# Reading an Antibody Interface on a CARD Domain

The antibody covers a mixed surface of helix and loop, where isoleucines and leucines lie among lysines and arginines. It belongs to a CARD domain-containing protein from Strepsirrhini, of which this sequence may be one domain. Structures and binding effects alike came from computation, not from the bench.

Target: MSNKILRKKRNLFIHSVGEGTINALLDDLLEDEVISQEEMYKVKYENSTVMDKARALIDFIIGKGPRASQKFIKHLCEEDPELASKLCLHLGKIGRSQIIFL

Starting antibody, heavy then light chain: VH: QVQLPESGPRLVKPSETLSLTCSVSGEWVDEYGILWTWIRQHPGKGLEWIGNINFLGRTAYSPSLKTRLTISIDTSKNQFYLRLNSATAADTAVYYCAREVELEDEYGLPYDIIDVWGQGTTVTVSS VL: DIVMTQSPLSLPVTPGEPASISCRSSQSLVDSNGLTFLDWYLQKPGQSPQLLIYLASNRYSGVPDRFSGSGSGTYFTLKISRVEAEDVGVYYCMQSLQVQNTFGQGTKVEIK

In silico complex, binder last:
Amino acid sequence: MSNKILRKKRNLFIHSVGEGTINALLDDLLEDEVISQEEMYKVKYENSTVMDKARALIDFIIGKGPRASQKFIKHLCEEDPELASKLCLHLGKIGRSQIIFL
Amino acid sequence: QVQLPESGPRLVKPSETLSLTCSVSGEWVDEYGILWTWIRQHPGKGLEWIGNINFLGRTAYSPSLKTRLTISIDTSKNQFYLRLNSATAADTAVYYCAREVELEDEYGLPYDIIDVWGQGTTVTVSS
Amino acid sequence: DIVMTQSPLSLPVTPGEPASISCRSSQSLVDSNGLTFLDWYLQKPGQSPQLLIYLASNRYSGVPDRFSGSGSGTYFTLKISRVEAEDVGVYYCMQSLQVQNTFGQGTKVEIK
């Protein structure tokens, strides 16, 4: 289940993600109706550091369950392929075979 | 329990498109770490891998079929599809959908197995 | 393409006796982590294939311990220590190293 995958990758995501990727993920998840406008504003404006924003975002998504987590993983793989590779989120032979230098 | 029933026309005329549906139950078709796979078996012969698709929509196709082959996903219906254009008698086979899943060994190293197969559907290409 | 070649293609057996099927790959099935990506499937009459052995030597859940797999690199063996009537069917080796899976031709096991 995708929420279990995110729990395993939580700390590395928090310590590795940039603010640009967080903002892109927030926009994507809002468009998909995975998060509300209020939840997006909480992540953006109630957390002062990039790490605190990352923590709030991934914990929101994990708490929403397997489906929200799946959509988060998909958007992360699309928005930040380098980070997704670092987190080993290109699982499956298609994804692994395309990651030669990371 | 994951089940993968195949459906579609059992008789296809030469030059027409062979179209099959795999209806996925017990799991989401866009689940992480899964390759949704088509495999066929010609009469009296062995198994032939056709192609697959992952949750990002990335596909891989058998080189011998690549120019005629499309595999796609519809998440709203929880289905994935096989389309094989310009069918010939050589495409007569039993067609299986299957789930190839990525797992980790006891040391965390990734590997893949095909752990669920549909029941198979026979497609005959004949005038 | 990795070509998989099985021998024999037909294997008549007597219940209670051992049986052995070999599979050869056109290139090594060992990945950069040292895992061997060779699987064995059984297709019983009228059924879909079912997984028996993965990573050359691991029995899949529910598979009896009379089935064993061995080998690494390019040569592999499936052994049945004491054949039972329910073991009839076609056995396939398959490589899962590449995105494109390829199967051996199959070995038909049947009672003499």

Residues are numbered sequentially along each chain. In the starting model, the heavy chain did most of the work. Asp30 paired with target Arg67, Glu100 with target Lys93, and Glu102 and Asp112 with target Arg96. Phe55 and Leu56 lay against target Ile73, Lys74 and Cys77. The light chain contributed a cluster of contacts to target Lys93.

## Round 1: valine in place of heavy Tyr32

Tyr32, in CDR-H1, lay against target Ile5, Ile73, Leu89 and Leu91, and its side chain hydrogen-bonded to the backbone of Cys88 and Leu89. The substitution kept a nonpolar side chain but removed the ring and hydroxyl.

It was predicted to boost binding, and Val32 entered the current lead. Valine touched target Ile5, Gln70 and Ile73, without the hydrogen bonds. A compact nonpolar side chain probably suits this greasy patch.

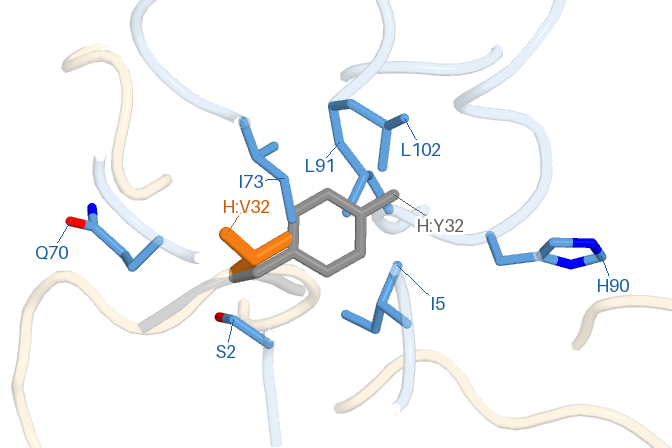
Valine in place of heavy Tyr32, with the old side chain gray, the new one orange and target residues, including Ile5, Gln70, Ile73 and Leu91, blue. Each close-up shows one of several predicted models, with close polar atoms joined by dashes; only those that persist from model to model count as bonds in the text.

## Round 2: tryptophan in place of heavy Asn54

Asn54, in CDR-H2, made a modest contact with target Ile94. Tryptophan offered a much larger aromatic surface.

The variant scored far below the current lead, which stayed unchanged. Trp54 did reach target Leu91, Ile94 and Phe101, but heavy Leu35 lost Ile94, and heavy Phe55 lost Ile73 and Leu91. The bulky ring may have gained its contacts at its neighbours' expense.

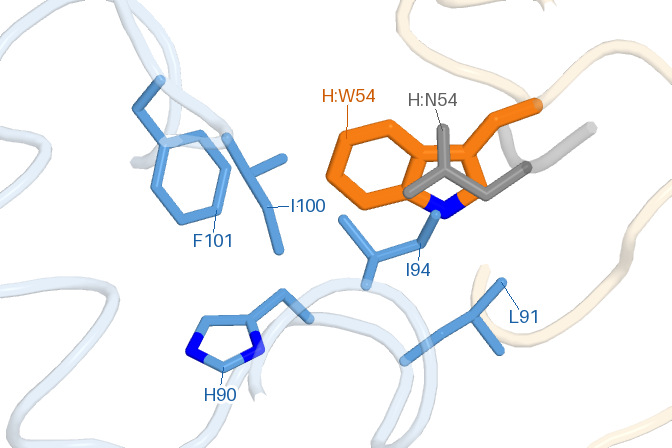
Tryptophan in place of heavy Asn54, near target Leu91, Ile94 and Phe101.

## Round 3: glutamine in place of light Ser96

Ser96, in CDR-L3, used its backbone to hydrogen-bond with target Lys93. Glutamine brought a longer polar side chain.

The score was about the same, so the current lead kept serine. Gln96 also hydrogen-bonded to Lys93, and exchanging one polar contact for another plausibly explains the small effect.

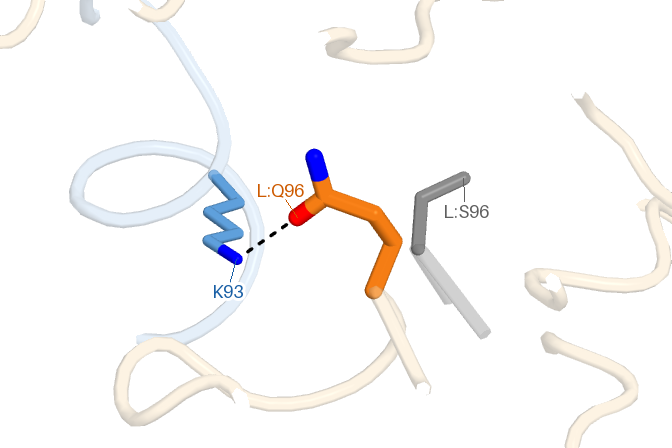
Glutamine in place of light Ser96, beside target Lys93.

## Round 4: arginine in place of heavy Gly33, phenylalanine in place of heavy Leu56, proline in place of heavy Asp112

Gly33 sat lightly near target His90. Leu56 lay against target Lys74 and Cys77, while Asp112 touched Lys93 and formed a salt bridge with Arg96.

Together, these substitutions were predicted to diminish binding severely, and none was carried forward. The model did not place the altered interface reliably, so its new contacts cannot be interpreted. Proline cannot supply aspartate's charge, but the three effects cannot be separated.

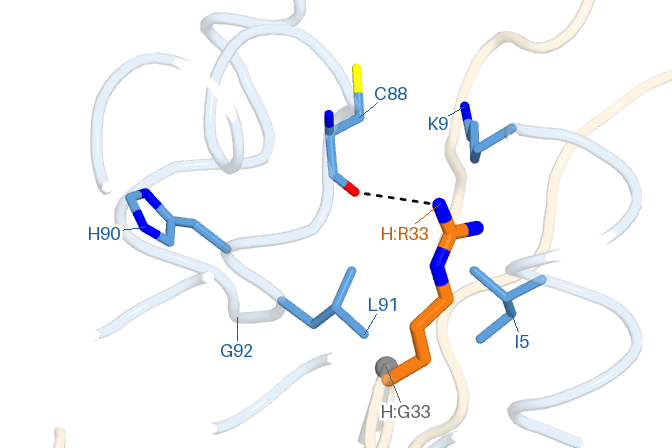
Arginine in place of heavy Gly33, with target His90, Leu91 and Gly92 among the residues drawn.

## Round 5: tyrosine in place of heavy Val32, valine in place of heavy Leu35, threonine in place of heavy Asp112

This round restored the original Tyr32 alongside two other changes. Val32 lay on target Ile5, Gln70 and Ile73; Leu35 on Lys93 and Ile94; and Asp112 again held Arg96.

The modelled interface deteriorated greatly, leaving the current lead as it was. Tyr32 regained a hydrogen bond to target backbone, now at His90, but Val35 had no steady target contact and Thr112 only brushed Lys93. Loss of the Asp112 charge may have contributed, though the round cannot assign blame.

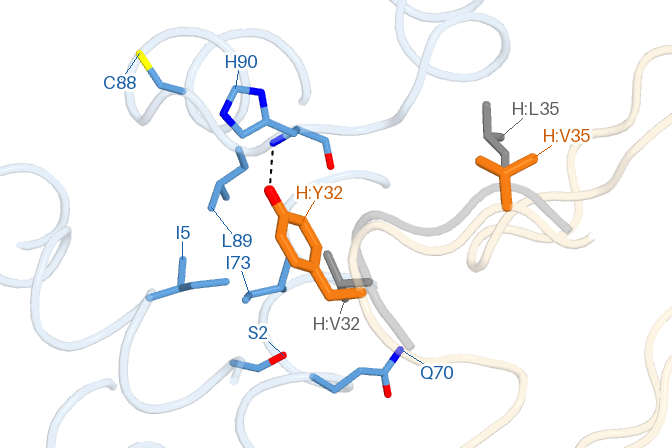
Tyrosine in place of heavy Val32 and valine in place of heavy Leu35, near target Ile5, Ile73, Leu89 and His90.

## Round 6: aspartate in place of heavy Leu35

Leu35 made nonpolar contact with target Lys93 and Ile94. Aspartate replaced that greasy side chain with a short, charged one.

The new version was superior by the score and became the current lead. Asp35's side chain hydrogen-bonded to the backbone of Lys93 and Ile94 while still touching Ile94. The likely gain was polar pairing with target backbone that leucine could not provide.

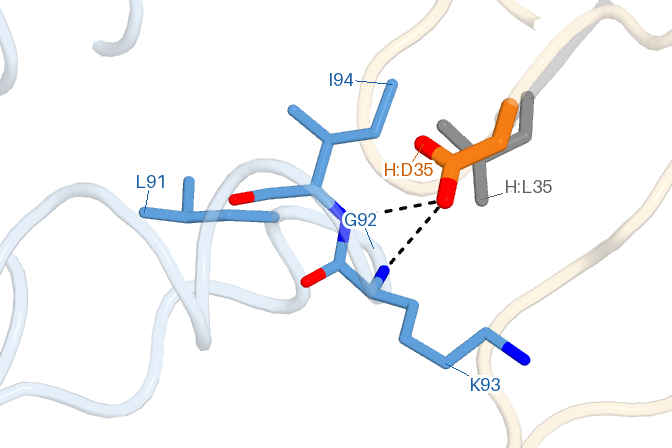
Aspartate in place of heavy Leu35, near target Gly92, Lys93 and Ile94.

## Round 7: asparagine in place of heavy Asp30

Asp30 formed a salt bridge with target Arg67, and its backbone hydrogen-bonded to Gln70. Asparagine is similar in size but uncharged.

The substitution was expected to reduce affinity sharply, so Asp30 remained. Asn30 kept the backbone bond to Gln70 but lost the salt bridge. A new pairing between heavy Glu104 and target Lys9 did not offset the drop. The missing negative charge is the simplest explanation.

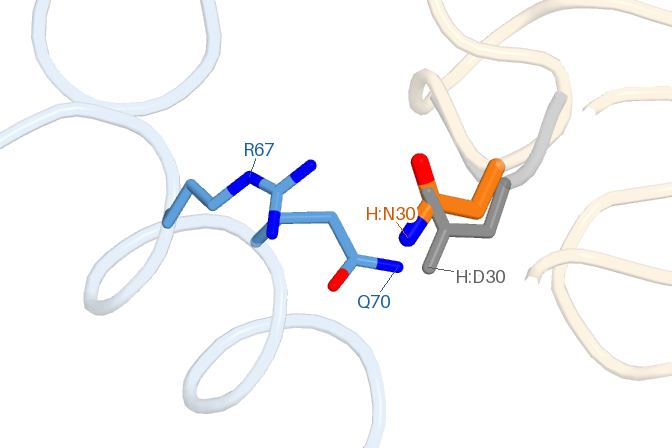
Asparagine in place of heavy Asp30, beside target Arg67 and Gln70.

## Round 8: valine in place of light Ala56

Ala56, in CDR-L2, had no steady contact with the target. Valine added a little nonpolar bulk.

By the score, the two versions were practically level, and alanine stayed in the current lead. Val56 made no steady contact either, which fits a position with little direct role. Heavy Arg58 gained contact with target Gln98, without a clear benefit.

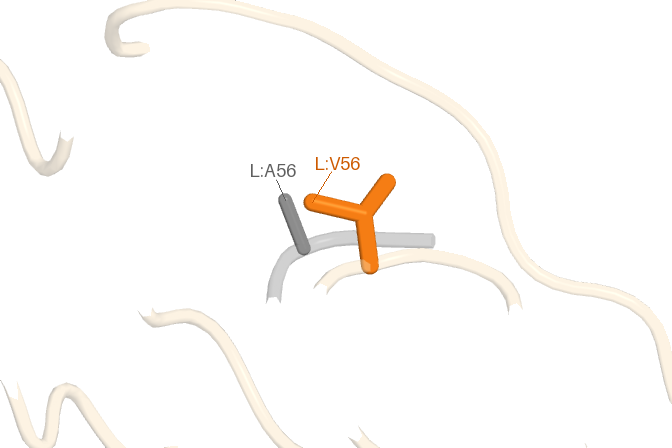
Valine in place of light Ala56, with no target residue close enough to be drawn.

## Round 9: valine in place of heavy Ile34, lysine in place of heavy Arg58, glutamate in place of heavy Gly108

Ile34 and Gly108 had no steady target contact. Arg58 lay loosely near target Ile94, Gln98 and Leu102.

The combination scored above the current lead, and all three substitutions were carried forward. Val34 still had no steady contact, Lys58 lay against Leu102, and Glu108 formed a salt bridge with target Lys8. Heavy Glu31 lost its hydrogen bond to Ser2. The added charge pairing may have helped, but the gain belongs to the set.

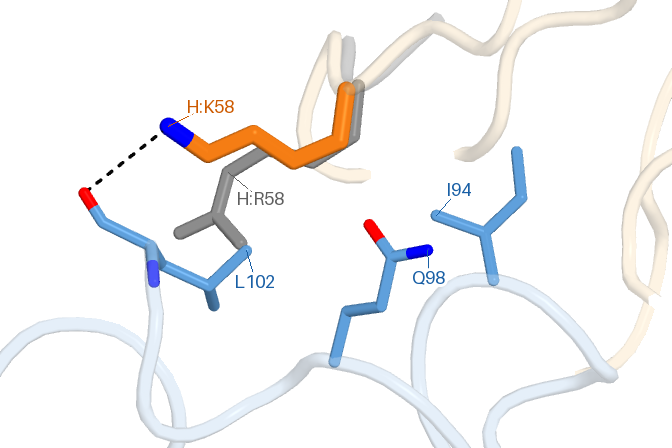
Lysine in place of heavy Arg58, near target Ile94, Gln98 and Leu102.

## Round 10: asparagine in place of light Gln98

Light Gln98, in CDR-L3, hydrogen-bonded to target Lys93 through its backbone. Asparagine shortened the side chain while keeping its amide.

The predicted effect was negligible, and glutamine stayed. Asn98 made the same backbone bond, so the side chain's length probably mattered little.

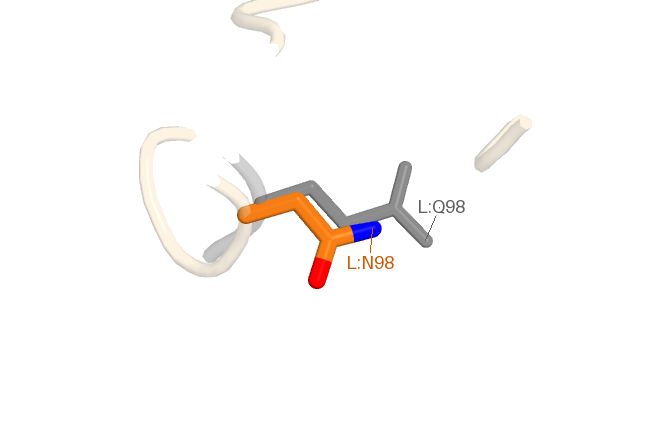
Asparagine in place of light Gln98, with no target residue close enough to be drawn.

## Round 11: phenylalanine in place of heavy Val32, leucine in place of heavy Asp35, threonine in place of heavy Asp112

Val32 now touched target Gln70, Ile73 and Leu91. Asp35 bonded to the backbone of Lys93 and Ile94, and Asp112 paired with Arg96.

The trio was far inferior by the score, and the current lead stood. Phe32 spread over Ile5, Ile73, Leu89, His90 and Leu91, but Leu35 lacked aspartate's hydrogen bonds and Thr112 lacked its salt bridge. Those polar losses may have outweighed the added greasy contact.

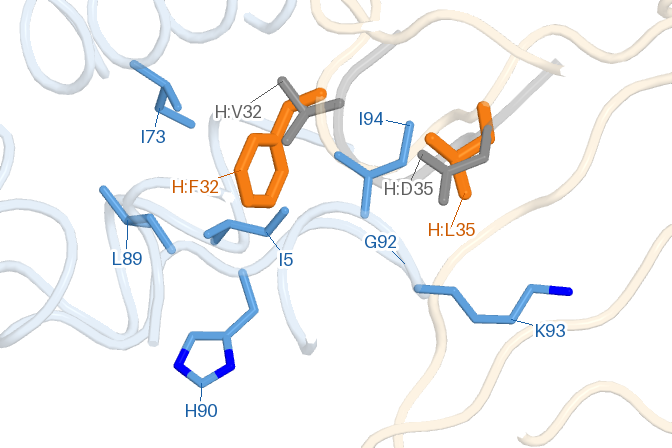
Phenylalanine in place of heavy Val32 and leucine in place of heavy Asp35, near target Ile73, His90, Lys93 and Ile94.

## Round 12: glutamine in place of heavy Phe55

Phe55, in CDR-H2, lay across target Ile73, Lys74 and Leu91. Glutamine was polar and lacked the aromatic ring.

This substitution was predicted to weaken binding greatly, and Phe55 was retained. Gln55 only grazed Lys74, while heavy Val32, Asn54 and Lys58 also lost contacts. The patch likely needs the nonpolar surface that phenylalanine supplies.

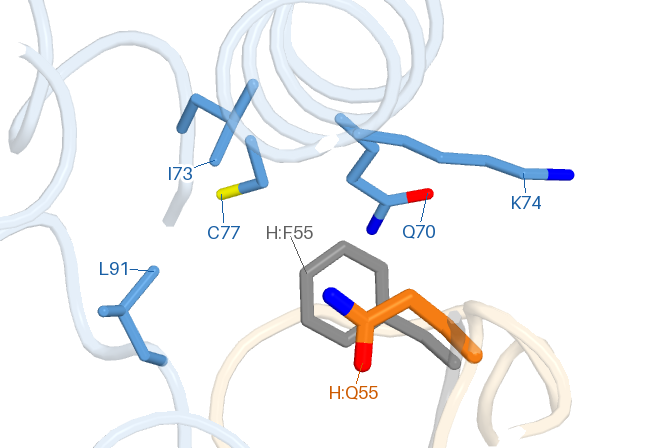
Glutamine in place of heavy Phe55, near target Ile73, Lys74 and Leu91.

## Round 13: valine in place of heavy Asp35, arginine in place of heavy Lys58, threonine in place of heavy Asp112

Asp35 held target backbone at Lys93 and Ile94, Lys58 touched Leu102, and Asp112 paired with Arg96.

The modelled interface was far poorer, so nothing was carried forward. Arg58 hydrogen-bonded to the backbone of Gly95, but Val35 and Thr112 made only slight contacts. Losing two acidic side chains near basic residues may explain part of the fall; their shares remain unknown.

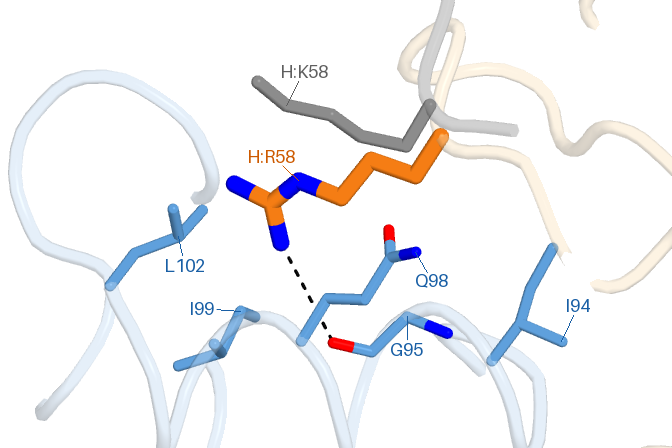
Arginine in place of heavy Lys58, near target Ile94, Gly95, Gln98 and Leu102.

## Round 14: arginine in place of heavy Leu56

Leu56 made nonpolar contact with target Lys74 and Cys77. Arginine introduced length and positive charge.

Its score fell far below that of the current lead, which kept leucine. Arg56 touched Cys77 but no longer Lys74, and heavy Phe55 lost Ile73. A positive charge close to Lys74 was probably unwelcome, even though heavy Asp30 gained a salt bridge with that lysine.

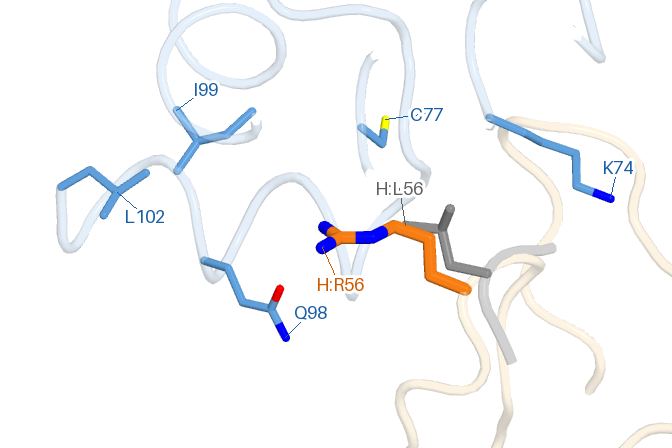
Arginine in place of heavy Leu56, near target Lys74, Cys77 and Leu102.

## The final design

The best design was the lead from round 9, with heavy Val32, Val34, Asp35, Lys58 and Glu108. It was predicted to bind far better than the starting antibody.

Final antibody, heavy then light chain: VH: QVQLPESGPRLVKPSETLSLTCSVSGEWVDEVGVDWTWIRQHPGKGLEWIGNINFLGKTAYSPSLKTRLTISIDTSKNQFYLRLNSATAADTAVYYCAREVELEDEYELPYDIIDVWGQGTTVTVSS VL: DIVMTQSPLSLPVTPGEPASISCRSSQSLVDSNGLTFLDWYLQKPGQSPQLLIYLASNRYSGVPDRFSGSGSGTYFTLKISRVEAEDVGVYYCMQSLQVQNTFGQGTKVEIK

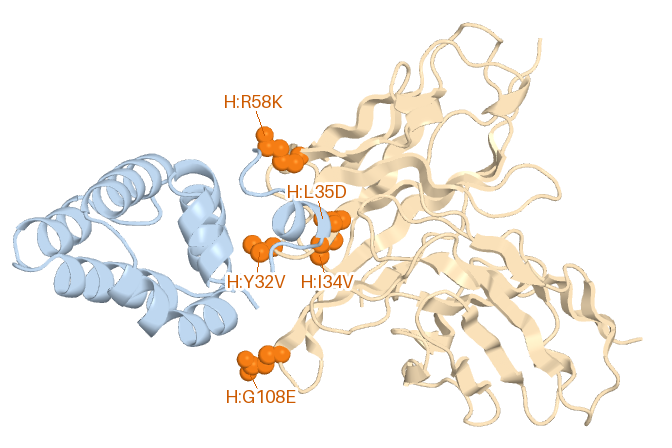
The whole final complex, with the target pale blue, the binder pale orange and side chains that differ from the start shown as orange spheres.

## What this target wants from a binder

The predictions favored acidic side chains where they could meet the target's basic residues or exposed backbone. Heavy Asp30 needed its charge opposite Arg67, and Asp35 outperformed leucine beside Lys93 and Ile94. Asp112 is worth keeping for its contact with Arg96, but its replacements were tested only in combinations. Glu108 is promising opposite Lys8, with the same caution.

The nonpolar patch favored compact Val32 over tyrosine, while Phe55 and Leu56 supplied greasy contact. Phenylalanine at 32 or 56 was never tested alone. The predictions advised against tryptophan at heavy 54, glutamine at 55 and arginine at 56. Lys58 belonged to an improved set, but its own value is unproven.

Light positions 96 and 98 tolerated the polar replacements tried near Lys93, and light 56 tolerated valine. The broader lesson is to match charge and greasiness to the local surface, and not to judge a substitution by its count of new contacts alone.